Side-chain swaps in an antibody Fv against a Ferrimonas YheU family protein

The binder covers a surface of the Ferrimonas YheU family protein where the N-terminal segment, a short helix and the loop after it lie beside strands from later in the chain. The surface mixes hydrophobic side chains with small hydroxyl groups and acidic residues.

Target sequence: MLIDYATLKSTLDPDTLNNLCREFLIRQIGDEGFDHTDSAGLADGITKVQLALARGELVVEYSEAEESVAIRRREELVSLDQNGSCPV

Starting Fv: VH: EVQLVESGGGLVQPGGSLRLSCATSGYKISFYWNHWMRQAPGKGLEWVAGILELFRLISYADSVKGRFTISVDKSKNTLYLQMNSLRAEDTAVYYCARFNILGEDLEPGIEDVWGQGTLVTVSS VL: DIQMTQSPSSLSASVGDRVTITCRASQDVSDRFNWYQQKPGKAPKLLIYYASNLESGVPSRFSGSGSGTDYTLTISSLQPEDFATYYCQQLLYGKLTFGAGTKVEIK

Here is the predicted structure of the unmutated complex.
Amino acid sequence: MLIDYATLKSTLDPDTLNNLCREFLIRQIGDEGFDHTDSAGLADGITKVQLALARGELVVEYSEAEESVAIRRREELVSLDQNGSCPV
Amino acid sequence: EVQLVESGGGLVQPGGSLRLSCATSGYKISFYWNHWMRQAPGKGLEWVAGILELFRLISYADSVKGRFTISVDKSKNTLYLQMNSLRAEDTAVYYCARFNILGEDLEPGIEDVWGQGTLVTVSS
Amino acid sequence: DIQMTQSPSSLSASVGDRVTITCRASQDVSDRFNWYQQKPGKAPKLLIYYASNLESGVPSRFSGSGSGTDYTLTISSLQPEDFATYYCQQLLYGKLTFGAGTKVEIK
Repeated sequence: MLIDYATLKSTLDPDTLNNLCREFLIRQIGDEGFDHTDSAGLADGITKVQLALARGELVVEYSEAEESVAIRRREELVSLDQNGSCPV
Repeated sequence: EVQLVESGGGLVQPGGSLRLSCATSGYKISFYWNHWMRQAPGKGLEWVAGILELFRLISYADSVKGRFTISVDKSKNTLYLQMNSLRAEDTAVYYCARFNILGEDLEPGIEDVWGQGTLVTVSS
Repeated sequence: DIQMTQSPSSLSASVGDRVTITCRASQDVSDRFNWYQQKPGKAPKLLIYYASNLESGVPSRFSGSGSGTDYTLTISSLQPEDFATYYCQQLLYGKLTFGAGTKVEIK
């Protein structure tokens, strides 16, 4: 299930949304060489993740198997859900 | 159709405990805000607590923090409110409600659905 | 917590009157704002959601307006069934706050 960015912004307060973005960045450390050893670099990365979510390059996916949400790259999605429509 | 039915209200002494249940049907409980509201006799509406399992979000009104616990049993499609350390000012009709999480870009469905309410009386 | 200042607390009006009820939020709530009608012994009934959208089955004499911190409910021509208590509600980030209510009474 995909969750659109407008729903995220209206549902999550800024701190909660930032935490979700930070979790995505942390998962990228070992794979992409992303360096965020200081707080300014992390804050800039969070801003870029939010912009990518707004542009649809990143999406939020809910996994029933994991019972959790995570940010995913759009090109990594398996075609199991509708194309960015709000699930209900 | 979406339905919510509260139960578990009754008379309890100050300092006592009570658990309210809200049996839900017609929606996936994890994908919507589920709230408890209350209304004291002759008074206005007050929000008590909300839970959104989708993002594991829980929040409480300041008046109940530390005393009340909201929870969901997904297997039973049931919302709970555990009320501890009850006070006279907690006397009210308690409603459960499901709220939509739609953003500004989504077509509105039914925005909210409320139960009929269950009365809690805290009196010595 | 976001505070809601609803006014007036009560009003008297006649059938056919135009009625206006206002609410002010202590901060911008980004149109995450609802209006409810409640009659004695009943659960609240949603009238207006997201500031200006009319809920299904609600008569068109009800309308909502405003943005940011200031919101208004209008009843263009009051009907006998409209004598009730009205509540505003903000729901930004799923933390809800209600106004104190406005009792609309028959003159």

Numbering runs sequentially along each chain. Binder residues are marked VH or VL, and all others belong to the target. Structures and binding changes alike are computed by a predictive model, with nothing measured at the bench. Each mutant is compared with the reference, the best design so far, which is initially the starting Fv.

Mutant 1. Swapping VH leucine 106 to aspartate is predicted to diminish binding. This CDR-H3 leucine has no stable contact with the target, and the mutant cannot be placed reliably, so the contacts leave the loss unexplained.

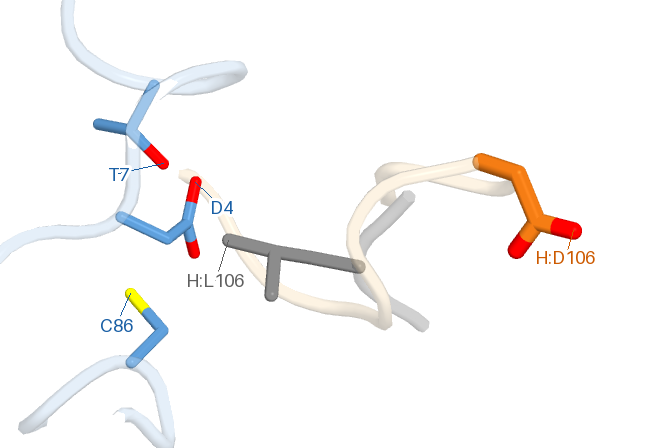
VH leucine 106 to aspartate, overlaid on the reference pose near Asp4, Thr7 and Cys86, with the old side chain gray, the new one orange and target residues blue. Each close-up shows one of several predicted models, with close polar atoms joined by dashes; only those that persist from model to model count as bonds in the text.

Mutant 2. VH phenylalanine 31 to methionine is expected to reduce affinity. In the reference, this CDR-H1 ring rests against Met1 and Tyr62. The mutant's pose is uncertain, but a flexible methionine may be a poor substitute for a flat aromatic face beside the target's tyrosine.

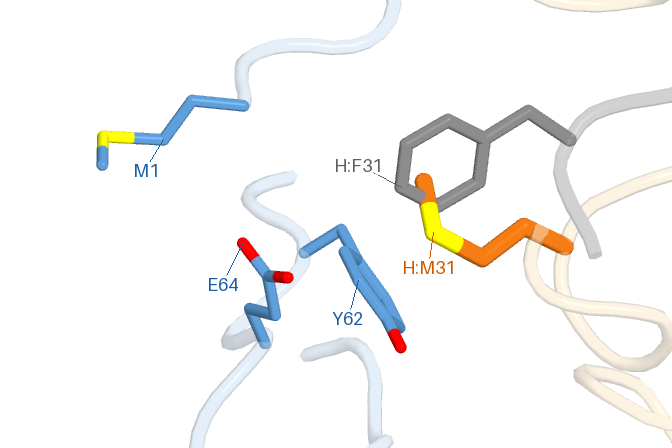
VH phenylalanine 31 to methionine, with target Met1, Tyr62 and Glu64.

Mutant 3. With VH leucine 57 to proline, predicted binding diminishes. The leucine, in CDR-H2, touches Leu12, and no dependable pose emerges with proline. Proline restricts the backbone and removes its amide hydrogen, which could distort a loop that supplies much of the interface.

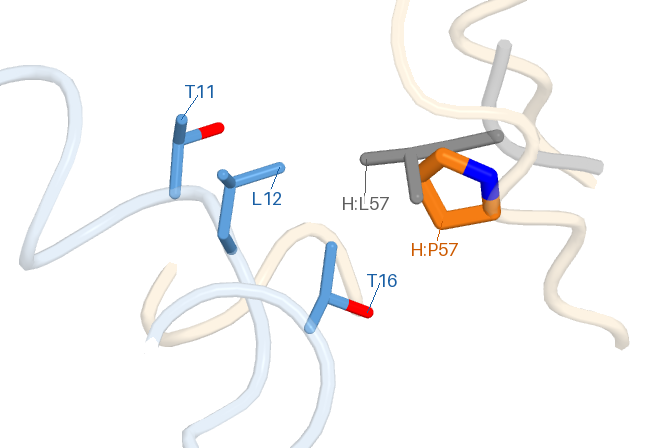
VH leucine 57 to proline, with target Thr11, Leu12 and Thr16.

Mutant 4. Changing VH arginine 56 to asparagine is expected to reduce affinity. The CDR-H2 arginine hydrogen-bonds to the backbone of Glu67, while the asparagine's contacts are unresolved. The cost could lie in losing that bond, or in losing a long, positive side chain near an acidic stretch of the target.

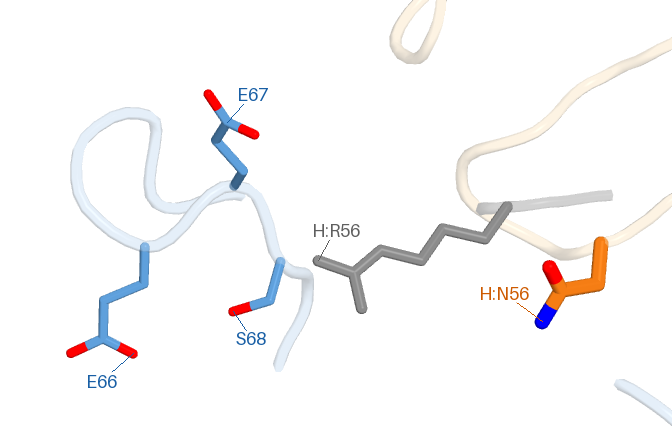
VH arginine 56 to asparagine, with target Glu66, Glu67 and Ser68.

Mutant 5. VH isoleucine 101 to proline is predicted to diminish binding. The isoleucine brings CDR-H3 against Thr7 on the target's helix. The mutant has no trustworthy pose; proline may both give up this packing and bend the loop unfavorably.

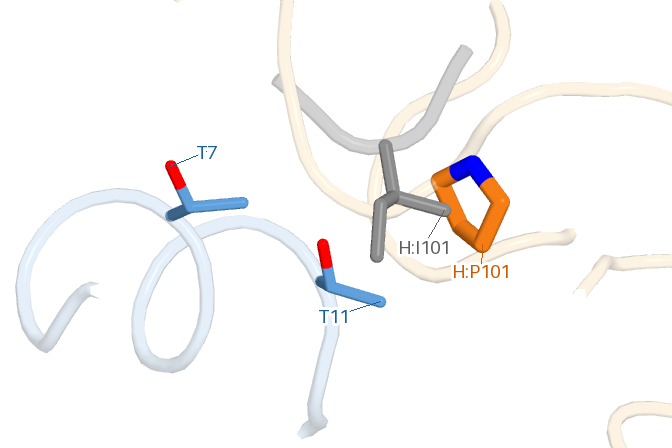
VH isoleucine 101 to proline, with target Thr7 and Thr11.

Mutant 6. Together, VH leucine 54 to glycine and VL tyrosine 93 to phenylalanine are expected to reduce affinity. The CDR-H2 leucine nestles among Met1, Ile3, Tyr62 and Val69, and the CDR-L3 tyrosine lies along Ser10, Leu12, Asp13 and Pro14. Glycine removes a whole hydrophobic side chain and phenylalanine only a hydroxyl, but with the swaps paired and the new pose uncertain, neither can be singled out.

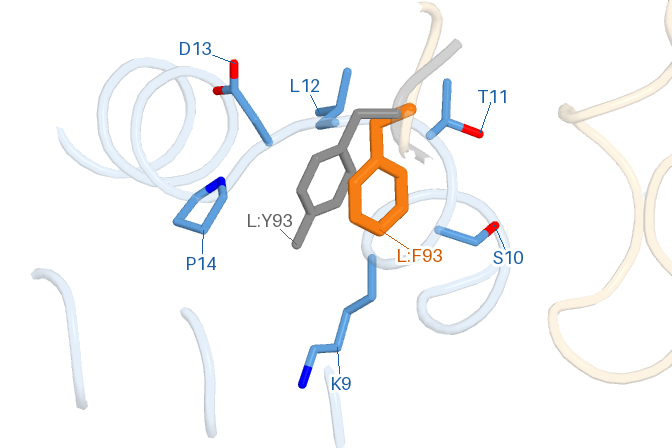
VL tyrosine 93 to phenylalanine, overlaid on the reference pose beside target Lys9 through Pro14.

Mutant 7. The model predicts diminished binding for VH phenylalanine 55 to leucine. This CDR-H2 ring sits in a largely hydrophobic patch formed by Ile3, Leu8, Thr11, Leu12 and Val69. The leucine cannot be located with confidence, but the result suggests that hydrophobicity alone is insufficient and that the ring's size or shape matters.

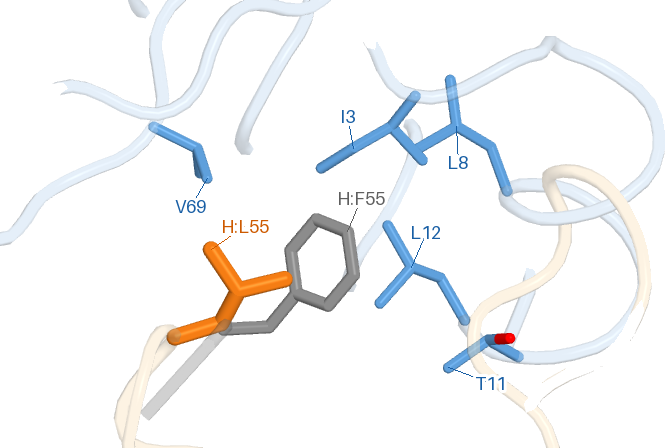
VH phenylalanine 55 to leucine, overlaid on the reference pose with target Ile3, Leu8, Thr11, Leu12 and Val69.

Mutant 8. VH leucine 106 to tyrosine is expected to reduce affinity. With no persistent contact for the leucine and no reliable pose for the mutant, the interface offers no explanation. Since both a small acid and a large aromatic fare worse here, leucine may help to shape CDR-H3 itself.

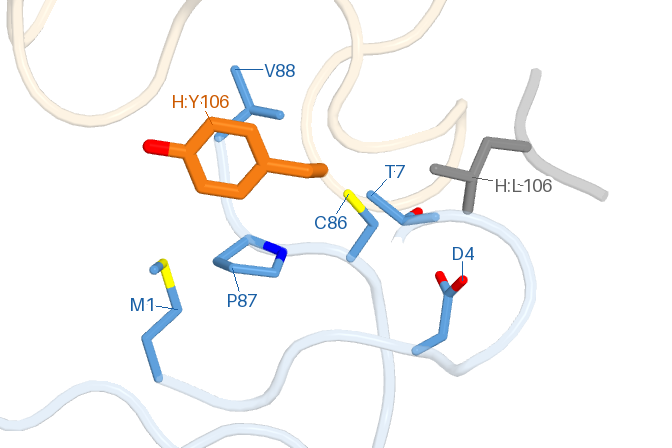
VH leucine 106 to tyrosine, overlaid on the reference pose with target Met1, Asp4, Thr7 and Cys86 through Val88.

Mutant 9. Swapping VH aspartate 105 to valine is predicted to diminish binding. This CDR-H3 aspartate also lacks a consistent target partner, and the mutant's placement is unclear. The contacts give no reason, although a branched hydrophobic residue could alter the loop's preferred conformation.

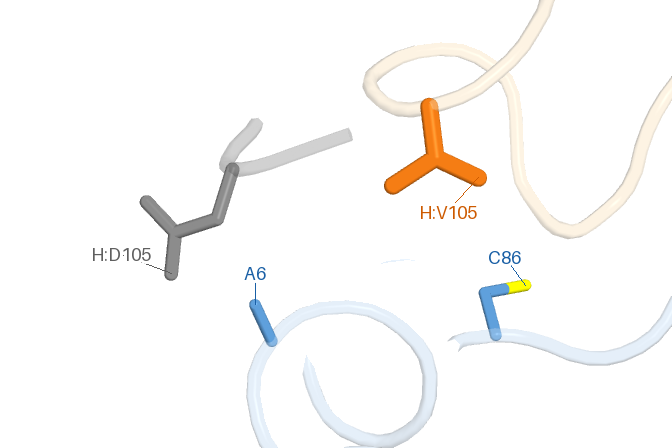
VH aspartate 105 to valine, overlaid on the reference pose with target Ala6 and Cys86.

Mutant 10. Together, VH arginine 56 to lysine and VH leucine 57 to glutamine are predicted to boost binding greatly. The lysine keeps the positive charge but gives up the bond to Glu67 and finds no lasting partner. The glutamine still touches Leu12, now also lies against Asp13, and hydrogen-bonds to the Asp13 backbone and to Thr16. Its amide plausibly suits this polar edge of the hydrophobic patch, though neither swap is tested alone. The pose also shifts: VH Ile101 gains contact with Thr11, VH Leu102 with Ile3 and VL Leu92 with Ser10, while VH Leu54 leaves Met1 and Ile3, and VH Phe55 leaves Thr11. Both swaps pass into the new reference.

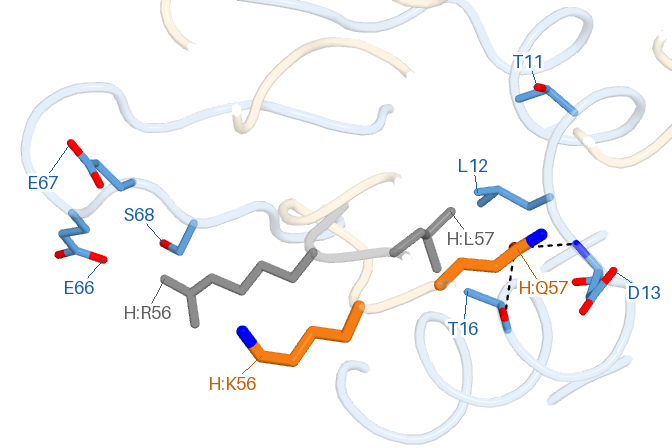
VH leucine 57 to glutamine and VH arginine 56 to lysine, with target Thr11 through Asp13, Thr16 and Glu66 through Ser68.

Mutant 11. Combining VH phenylalanine 55 to asparagine with VL lysine 95 to valine is expected to reduce affinity sharply. In the reference, the ring contacts Ile3, Leu8, Leu12 and Val69, and the CDR-L3 lysine forms a salt bridge with Asp13. The mutant settles into no convincing pose. A small polar amide seems ill suited to that patch, and valine cannot pair with an acid, so either swap or both may be responsible.

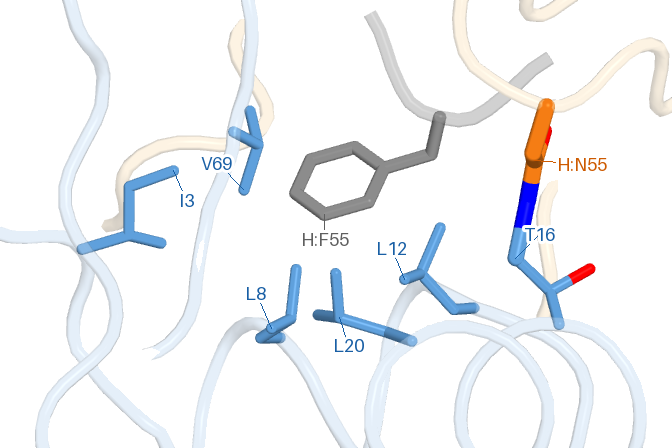
VH phenylalanine 55 to asparagine, with target Ile3, Leu8, Leu12, Thr16, Leu20 and Val69.

Mutant 12. VL arginine 32 to asparagine is expected to enhance affinity. The CDR-L1 arginine both leans on Ser10 and hydrogen-bonds to it, whereas asparagine keeps only the hydrogen bond. A short, neutral amide may satisfy the serine without the cost of immobilizing and partly burying a long, charged side chain. The swap joins the reference.

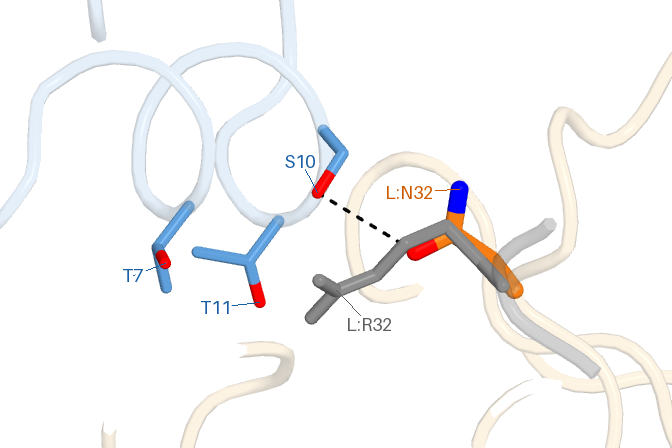
VL arginine 32 to asparagine, with target Thr7, Ser10 and Thr11.

Mutant 13. Pairing VH serine 30 to asparagine with VH leucine 54 to arginine is predicted to diminish binding greatly. The CDR-H1 serine hydrogen-bonds to Glu67, but asparagine holds no regular contact. The leucine rests on Ser68 and Val69, while arginine only grazes Glu67 and Val69. Elsewhere, VH Trp33 gains packing against Thr11, but VH Phe55 loses its packing against Ile3, VH Gln57 its packing against Thr16, and VL Gly94 its backbone hydrogen bond with Thr11. A poorer fit at the strand seems to spread across the interface, though each swap's share is unknown.

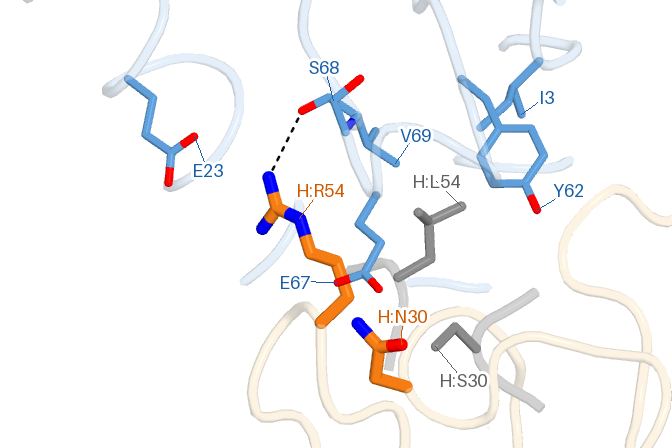
VH leucine 54 to arginine and VH serine 30 to asparagine, with target Ile3, Glu23, Tyr62 and Glu67 through Val69.

Mutant 14. Changing VH tryptophan 33 to phenylalanine is predicted to boost binding. The CDR-H1 tryptophan hydrogen-bonds to Thr11. Phenylalanine sits against that residue instead, and VH Gln57 gains a hydrogen bond to the Thr11 backbone. The smaller ring may fit the end of the helix better while leaving the polar role to the glutamine. This mutant becomes the reference.

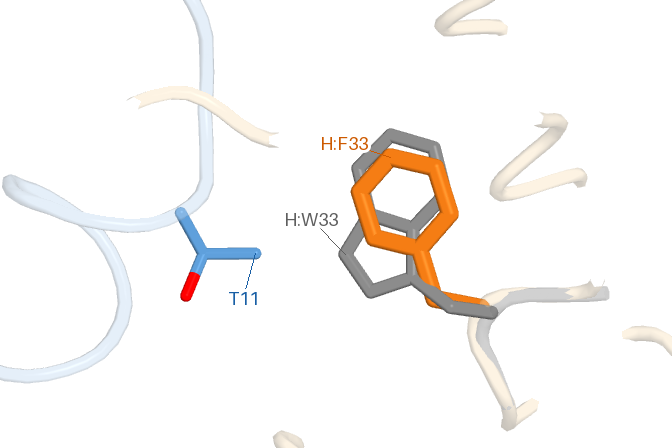
VH tryptophan 33 to phenylalanine, with target Thr11.

Mutant 15. VH glutamate 104 to arginine leaves expected affinity about the same. The CDR-H3 glutamate only brushes Met1, and arginine has no stable partner, which may be why reversing the charge matters so little. The reference keeps glutamate.

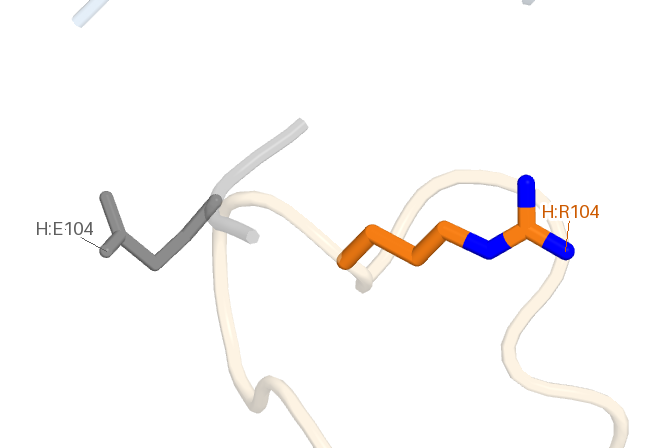
VH glutamate 104 to arginine, with the earlier binder overlaid on the new pose and no target residue near enough to draw.

Mutant 16. With VH glycine 103 to aspartate, predicted binding is essentially unchanged. The CDR-H3 glycine makes no sustained contact, and aspartate brings its negative charge close to Asp4. That pairing should be repulsive, but perhaps solvent screens it. The swap is not carried forward.

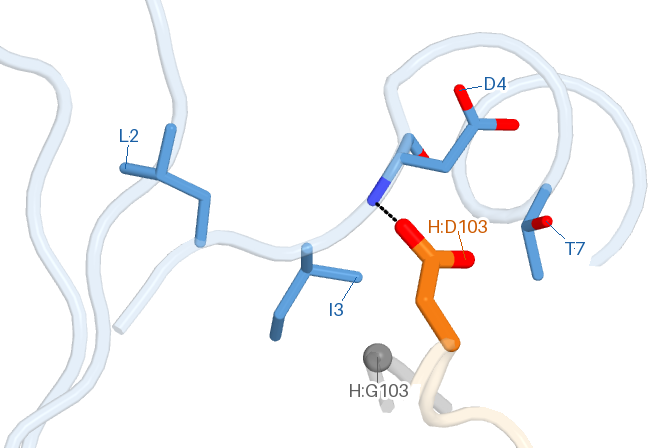
VH glycine 103 to aspartate, with target Leu2, Ile3, Asp4 and Thr7.

The best design overall is mutant 14, which differs from the start by VH Phe33, VH Lys56, VH Gln57 and VL Asn32. It is predicted to bind far better than the starting Fv, and its interface is modelled with confidence.

Final Fv: VH: EVQLVESGGGLVQPGGSLRLSCATSGYKISFYFNHWMRQAPGKGLEWVAGILELFKQISYADSVKGRFTISVDKSKNTLYLQMNSLRAEDTAVYYCARFNILGEDLEPGIEDVWGQGTLVTVSS VL: DIQMTQSPSSLSASVGDRVTITCRASQDVSDNFNWYQQKPGKAPKLLIYYASNLESGVPSRFSGSGSGTDYTLTISSLQPEDFATYYCQQLLYGKLTFGAGTKVEIK

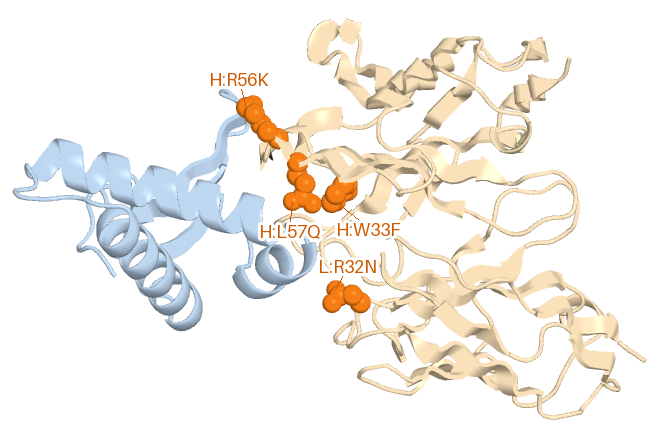
The whole final complex, with the target pale blue, the binder pale orange and the side chains that differ from the start as orange spheres.

For this target, the predictions favor a hydrophobic center with well-matched polar groups around it. At the center, they prefer an aromatic VH Phe55 against Ile3, Leu8, Leu12 and Val69, accompanied by aliphatic VH Leu54 on the strand and VH Leu102 on Ile3. On the strand side, the ring of VH Phe31 covers Tyr62, Glu64 and Glu67, and Glu67 takes a hydrogen bond from VH Ser30 and a salt bridge from framework VH Lys74.

Along the helix and the following loop, the favored side chains are neutral: the amide of VH Gln57 for Thr16 and the backbone of Thr11 and Asp13, the shorter amide of VL Asn32 for Ser10, and nonpolar VH Phe33 and VH Ile101 against Thr11. VL Tyr93 lies along the loop, and its backbone and that of VL Gly94 pair with the backbone of Ser10 and Thr11, respectively.

The predictions argue against proline at VH 57 or VH 101, giving up the rings at VH 31 or VH 55, and asparagine at VH 56. Glycine or arginine at VH 54 also looks unfavorable, though only on the evidence of paired swaps. A lack of contacts does not make a position free to change: the swaps at VH 103 and VH 104 are tolerated, but those at VH Asp105 and VH Leu106 are all expected to reduce affinity.